Mutating a minibinder against Peptidase E

The target was Peptidase E from Actinomycetota, possibly a single domain of it: MNGSLALVGSGEYLPAMTAFEKSLLEDGITNGKTANYIQIPTAAGRESDESLAYWKRLGQAQADALGVTATYLPIYTRDDAFKQEHVDAIKNSALMYMSGGDPHHLAEVLIDTPVWAAMVENWQSGASLAGCSAGAMVLSAQIPNFRMLKKSPTTGLNLLPEIRVIPHFNKFFKWIPDSAAKVLLHVPNDSILIGVDELTAIVKRSGSTHWTVVGEAKVHVLKGLPDQQLLDGEEIHLSLS

The starting minibinder: MEEKEKERNKKLIVVGKLVEGFFSAESPSLRIKIEELFDEFSEKFEEKYKNLSDEELYKELEKIIEELKQ

Predicted starting complex, target first:
């Protein structure tokens, strides 16, 4: 039985999201996993040593607030994603969290690696997997491409082939209606596009057929299903069939 | 009609460029500063940016983001 899977708009390791992150950890523990919080800073992997140390401190502070062990995995480059020590650390851990940064770098480092394979296997056996910001975007078949930038699309990790995610949605599109926002994005017709607002997540809990919104703001369905906005506690099937 | 479409397109240029900067930023502090630019551009668009050409707007955004890196 797959563990819980979360797509988070912003707020990884912040007090506003402590209760949500606790619930993901508890889901993994309930499924028989060890109370260990795997923290994957790979999206920030090109940042300075000082910046990476900040990420580590932020993740440690959150794990302290949760009363669990934090395991920060310094997977910054593709070579790091082949290290057995990281594969071993992931096994049987209750929560795996991919924090924000550059989604293109995150995808390029993890795709087709033993670390990603270990994360998938751990999730498939009941561990929670969460991606915030870049970490949410990367789980798709392709990272959403902004048309005005004329960039080549990046192949995602493809855990969620039908879903495309825009994090920080209410920040990025504060002054633009949802109907106009989807024009900026190059997204295939056969996919579901959602926007996830700051300090908000949408989660498919272990054993559930539905995704549930958790947090301060909204999840926006922009393409693939009927246009709608969902608040905390509201549910949706994110499937084209 | 065409004036509203031109205005919308300029807003999309601003959003696209700021999001590019956000996801390519090499520090959390730079990302926070870029988040603040979304607020500033939404508030000051009519005053400062609406009447720039697309090329001028792209260059102004690149300049602002580059200055924030310092």
């Amino acid at each position: 039985m797959n563990g819980s899977l979360a797509l988070v708009g912003s707020g990884e390791y912040l007090p506003a999201m402590t209760a949500f992150e606790k619930s993901l950890l508890e889901d993994g523990i309930t499924n028989g996993k060890t109370a260990n919080y795997i923290q994957i800073p790979t999206a920030a992997g090109r940042e300075s040593d000082e910046s990476l140390a900040y990420w580590k401190r932020l993740g440690q502070a959150q794990a302290d607030a949760l009363g669990v062990t934090a395991t920060y995995l310094p997977i910054y480059t593709r070579d790091d994603a082949f290290k057995q020590e990281h594969v071993d650390a992931i096994k049987n851990s209750a929560l795996m969290y991919m924090s924000g940064g550059d989604p293109h770098h995150l995808a390029e480092v993890l795709i087709d690696t033993p670390v990603w394979a270990a994360m998938v296997e751990n999730w498939q056996s009941g561990a929670s997997l969460a991606g915030c910001s870049a970490g949410a975007m990367v789980l798709s078949a392709q990272i959403p491409n902004f048309r005005m930038l004329k960039k080549s699309p990046t192949t995602g990790l493809n855990l969620l082939p039908e879903i495309r995610v825009i994090p920080h949605f209410n920040k990025f599109f504060k002054w633009i209606p949802d109907s106009a926002a989807k024009v900026l994005l190059h997204v295939p017709n056969d996919s579901i596009l959602i926007g996830v607002d700051e300090l908000t997540a949408i989660v498919k809990r272990s054993g559930s057929t539905h995704w549930t919104v958790v947090g301060e703001a909204k999840v926006h369905v922009l393409k693939g299903l009927p246009d709608q906005q969902l608040l905390d506690g509201e549910e949706i099937h994110l499937s084209l069939s | 009609m065409e004036e509203k479409e031109k205005e919308r397109n300029k807003k999309l240029i601003v959003v696209g460029k700021l999001v590019e900067g956000f996801f390519s930023a090499e520090s959390p502090s730079l990302r926070i500063k870029i988040e603040e630019l979304f607020d500033e551009f939404s508030e000051k668009f009519e005053e400062k940016y609406k009447n720039l050409s697309d090329e001028e707007l792209y260059k102004e955004l690149e300049k602002i983001i580059e200055e924030l890196k310092q």

All structures and binding effects here were computed, and none was observed experimentally.

The first design combined F22M and Y58M. Binder F22 had rested on target H168 and F172, while Y58 grazed target M148. Modelled in complex, this variant was seemingly a much weaker binder. M58 settled against M148, but M22 kept only F172, suggesting that a flexible chain covered this patch less well than a ring.

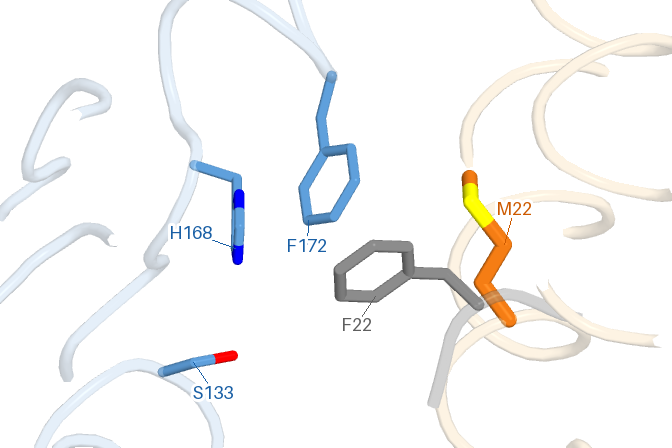
F22M beside target S133, H168 and F172, with the old side chain gray, the new one orange and target residues blue. The close-ups each come from a single predicted structure, whose polar contacts are dashed; the text counts only contacts that most of the models share.

Next came L12P, F23L, E26M and F38L. On the target, L12 had touched I176 and L184; F23 had met P103, M137, P167 and F172; E26 had brushed E47 and S48; and F38 had leaned on K171 and F172. Swapped into the incumbent, still the starting sequence, they severely impaired predicted binding. No reliable pose emerged. Proline in a helix and the loss of aromatic rings were both plausible causes.

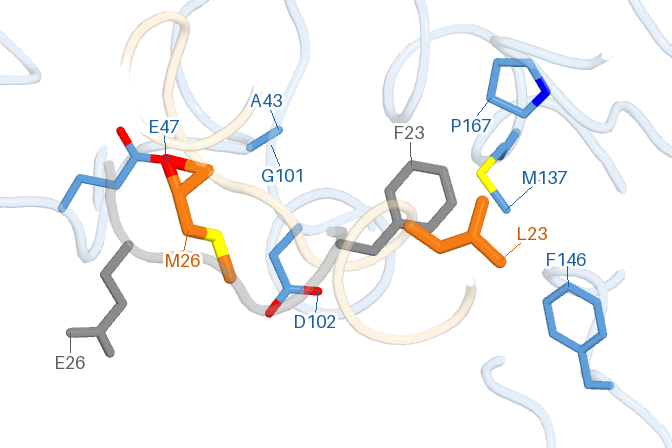
F23L and E26M with nearby target residues, including E47, M137 and P167.

F22Y and F23L changed the neighboring rings that shared target F172. The takeaway: predicted binding deteriorated sharply. Y22 retained H168 and F172, whereas L23 gained a backbone hydrogen bond to target D102 but packed only on M137. Leucine probably underfilled the pocket, though the tyrosine could also have contributed.

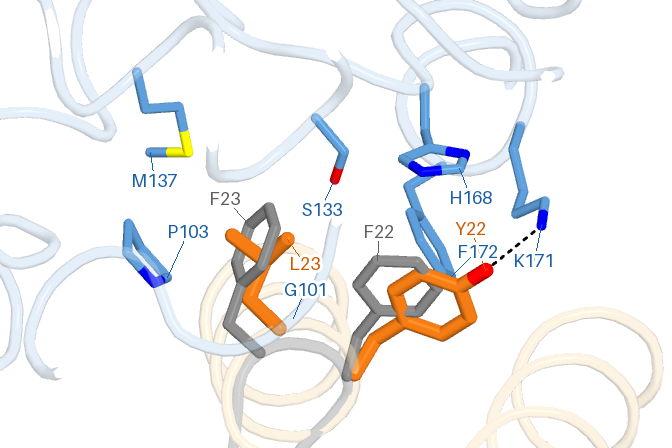
F23L and F22Y near target P103, M137, H168 and F172.

F23W enlarged that pocket residue, and E35M replaced an acid lying against target K171 and close to the like-charged E198. For this binder, the pair greatly hindered modelled binding. M35 packed on K171 and F172. W23 reached target F146 but lost P167 and F172, so the larger ring may have been unable to sit as phenylalanine did.

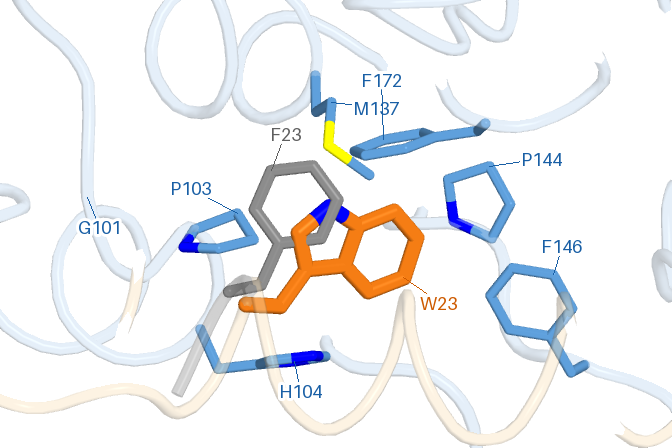
F23W among target residues including P103, M137, F146 and F172.

L12E put a charge on the residue touching target I176 and L184, while G16Q added a side chain where glycine had skimmed F146, L149 and L184. When assessed, the design was predicted to perform about like the incumbent and was not kept. E12 held only L184, and Q16 packed on target F146 and M148. A gain at one position may have offset a loss at the other.

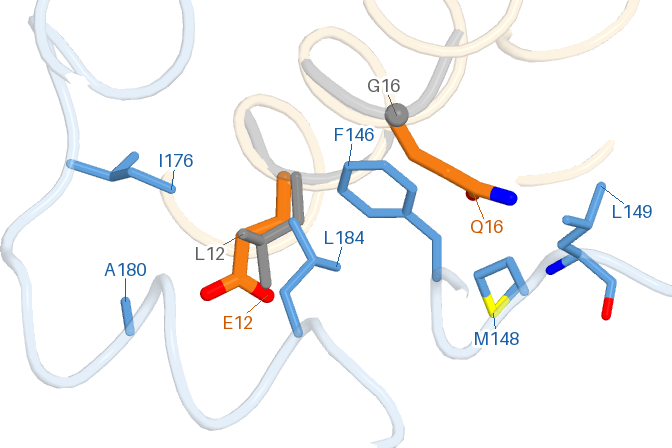
L12E and G16Q near target F146, M148, I176 and L184.

Another design carried I13R, G16I, E20M and E35N. I13 had contacted target M148, G16 had lain near F146, E20 had touched L149, and E35 had rested on K171. Checked in silico, it looked like a major downgrade. The complex could not be placed with confidence, leaving no contacts to explain why.

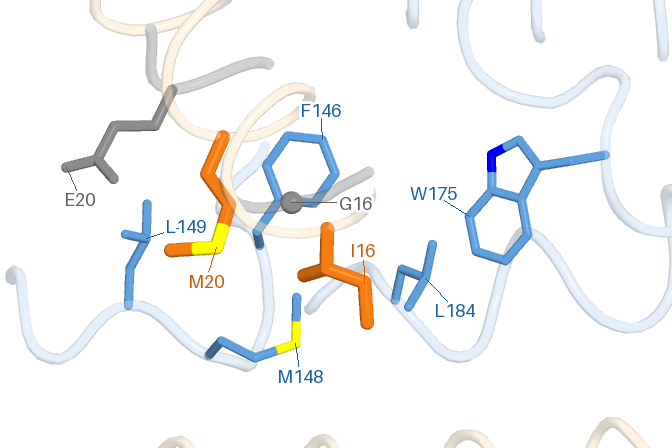
E20M and G16I with target F146, M148, L149, W175 and L184.

E20H and F38Y altered the residue on target L149 and the ring on K171 and F172. The modelled variant appeared to bind far more weakly. H20 only grazed target F146, while Y38 gave up K171 but hydrogen-bonded to W175 and the F172 backbone. Such bonds may not repay the cost of stripping water from a hydroxyl, although the loss at position 20 could equally have been responsible.

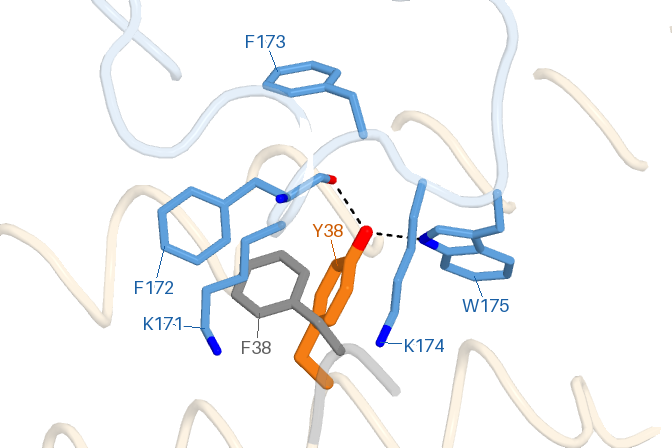
F38Y beside target residues K171 through W175.

F23M replaced the ring lodged among target P103, M137, P167 and F172, and Y58F removed a hydroxyl from the residue skimming M148. Introduced into the incumbent, they cut predicted binding heavily. F58 found target L149, but M23 made only glancing contacts. Being hydrophobic was apparently not enough at position 23.

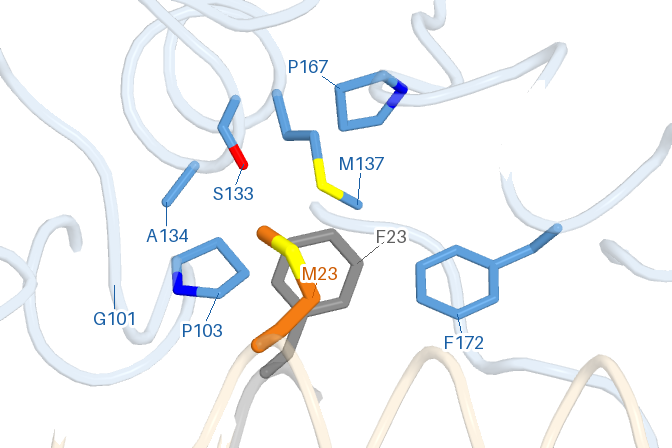
F23M surrounded by target residues including P103, M137, P167 and F172.

S27G and E35A trimmed a loop serine near target E47 and S51 and the acid between K171 and E198. Here the computed result was a steep decline in binding. G27 still brushed E47, and A35 only just reached K171. Lost packing or a looser loop might have mattered, but the contacts offered no clear explanation.

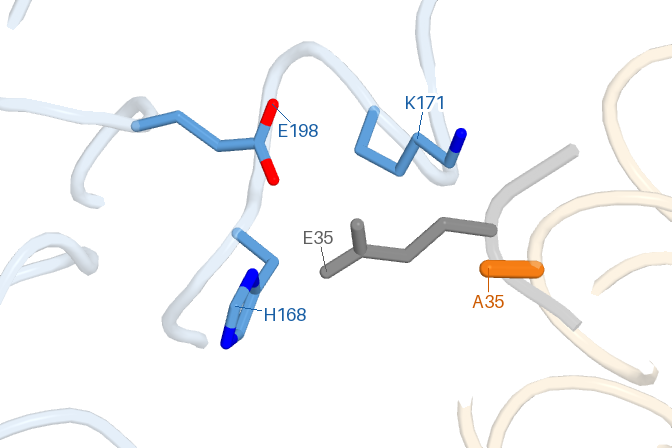
E35A with target H168, K171 and E198.

F22L and Y58L put leucines in place of the rings on target H168 and F172 and beside M148. For this binder, that was predicted to hurt binding badly. L58 remained peripheral. L22, like M22 earlier, lost H168, and binder F23 also slipped off F172, hinting that the ring at 22 supported its neighbor.

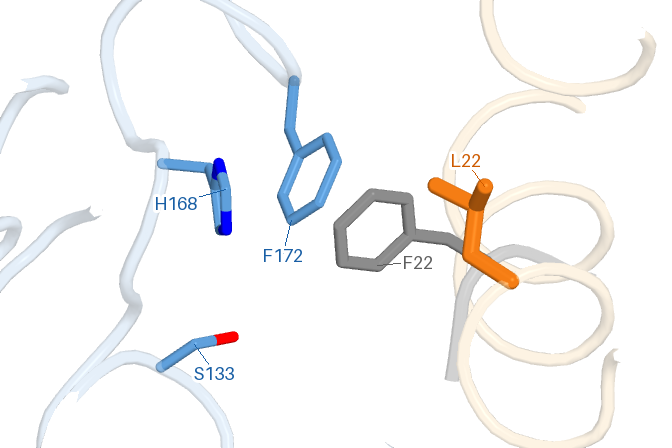
F22L near target S133, H168 and F172.

L12V shortened the side chain on target I176 and L184, and F23M again changed the pocket ring. On assessment, the design fell far below the incumbent in predicted binding. V12 kept its contacts and added target M148, whereas M23 lost P103 and F172. That made position 23 the likelier culprit.

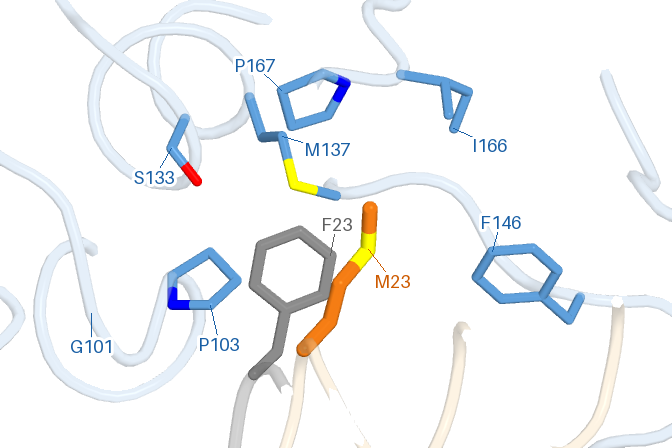
F23M with target residues including P103, M137, F146 and P167.

G16Y, E26K, S27G and F45W were tried together. G16 had only skimmed target F146, L149 and L184, E26 and S27 had grazed E47, and F45 had rested on W175. In silico this looked like an upgrade, and it became the incumbent. Y16 packed on target F146 and M148 and hydrogen-bonded to the L184 backbone. K26 lay against target R46 despite their like charges, G27 changed little, and W45 touched W175 only lightly. Tyrosine filling the space beside glycine was an appealing explanation, but no mutation was tested alone.

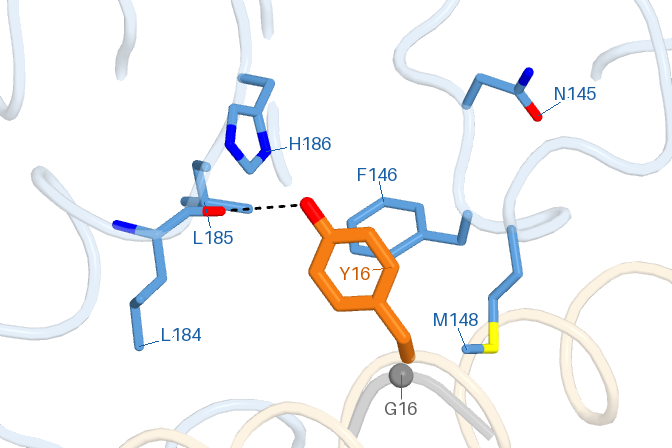
G16Y near target F146, M148, L184 and their neighbors.

On that background came V19M, F22V, F23K and F38Y. All the original residues had touched target F172, with V19 also meeting F146. In the model, this variant was seemingly a far weaker binder, with no dependable pose. It probably disrupted the main hydrophobic cluster, not least by putting a charge at position 23.

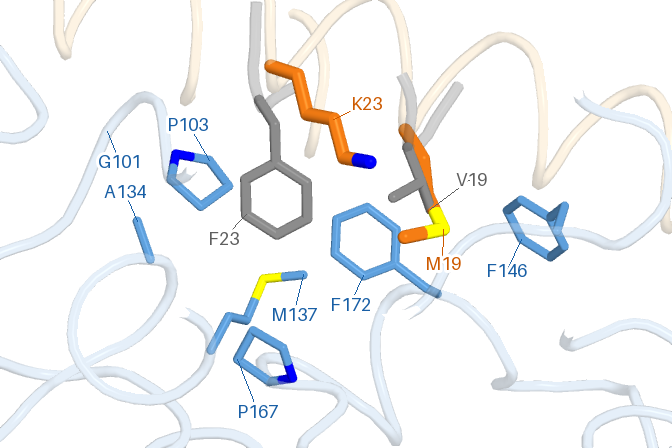
F23K and V19M near target P103, M137, F146 and F172.

K17T changed a residue with no persistent target contact, and E35A removed the acid still close to target E198. Swapped into the incumbent, they boosted predicted binding and were carried forward. T17 made no lasting contact, A35 grazed K171, and binder P28 now packed on target Y54. Relief of charge repulsion was possible, but E35A and S27G had fared poorly together on the starting sequence. Any benefit therefore seemed to depend on the other mutations, or to come from K17T.

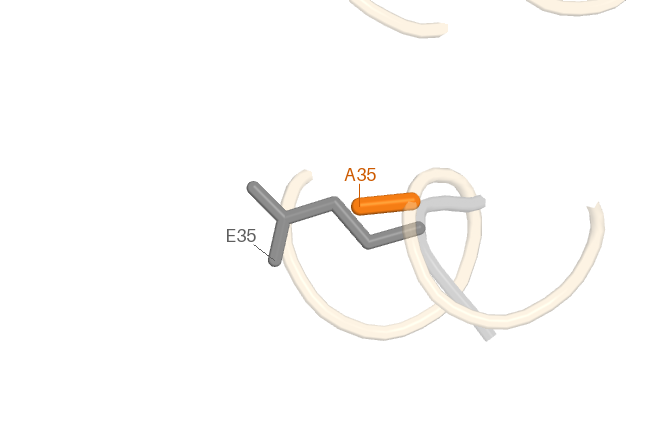
E35A, with no target residue close enough to be drawn.

V19W, K26F, R31G and Y58M followed. V19 had sat between target F146 and F172, K26 had touched R46, R31 had formed a salt bridge with E47, and Y58 had lacked a stable contact. The takeaway: predicted binding fell drastically. No trustworthy pose was found. Crowding at 19, the missing salt bridge and glycine in a helix were all possible causes.

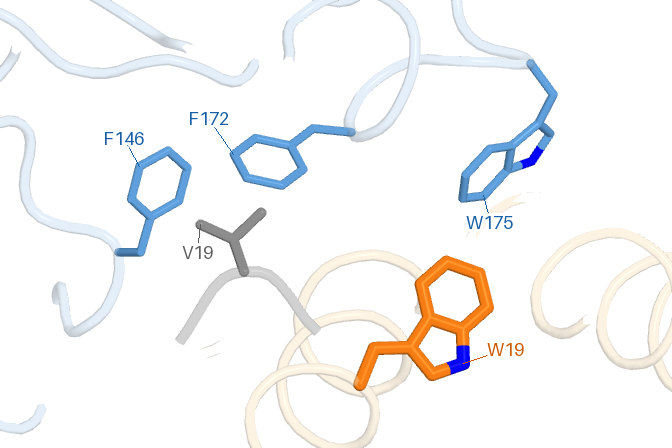
V19W laid onto the earlier design's pose, with target F146, F172 and W175.

The best design overall carried G16Y, K17T, E26K, S27G, E35A and F45W. It had a confidently modelled interface and was predicted to bind far better than the start: MEEKEKERNKKLIVVYTLVEGFFSAKGPSLRIKIAELFDEFSEKWEEKYKNLSDEELYKELEKIIEELKQ

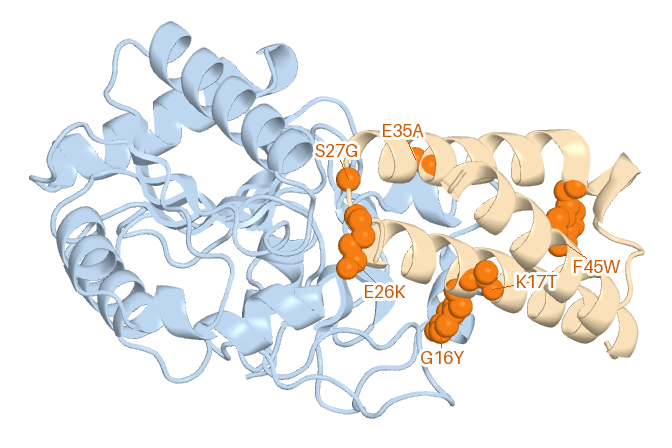
The whole final complex, with the target pale blue, the binder pale orange and side chains that differ from the start as orange spheres.

For this target, the predictions favored a hydrophobic cluster around its F172, built from binder V19, F22, F23 and F38. Phenylalanine suited position 23, against target P103, M137 and P167, and position 22, against H168. Every design that altered any of these cluster residues fared much worse, though always with other mutations present. Target W175 was covered by binder K11, V14, V15, F41, S42 and W45, largely through nonpolar packing.

Around that core, the models favored a design with tyrosine at binder position 16, reaching target F146, M148 and the L184 backbone. It also retained salt bridges from binder R31 to target E47 and from binder D39 to target K171 and K174. Alanine at 35 worked only in the later background. The predictions argued against shrinking, enlarging or charging the core side chains, and suggested caution with proline or glycine substitutions inside the helices.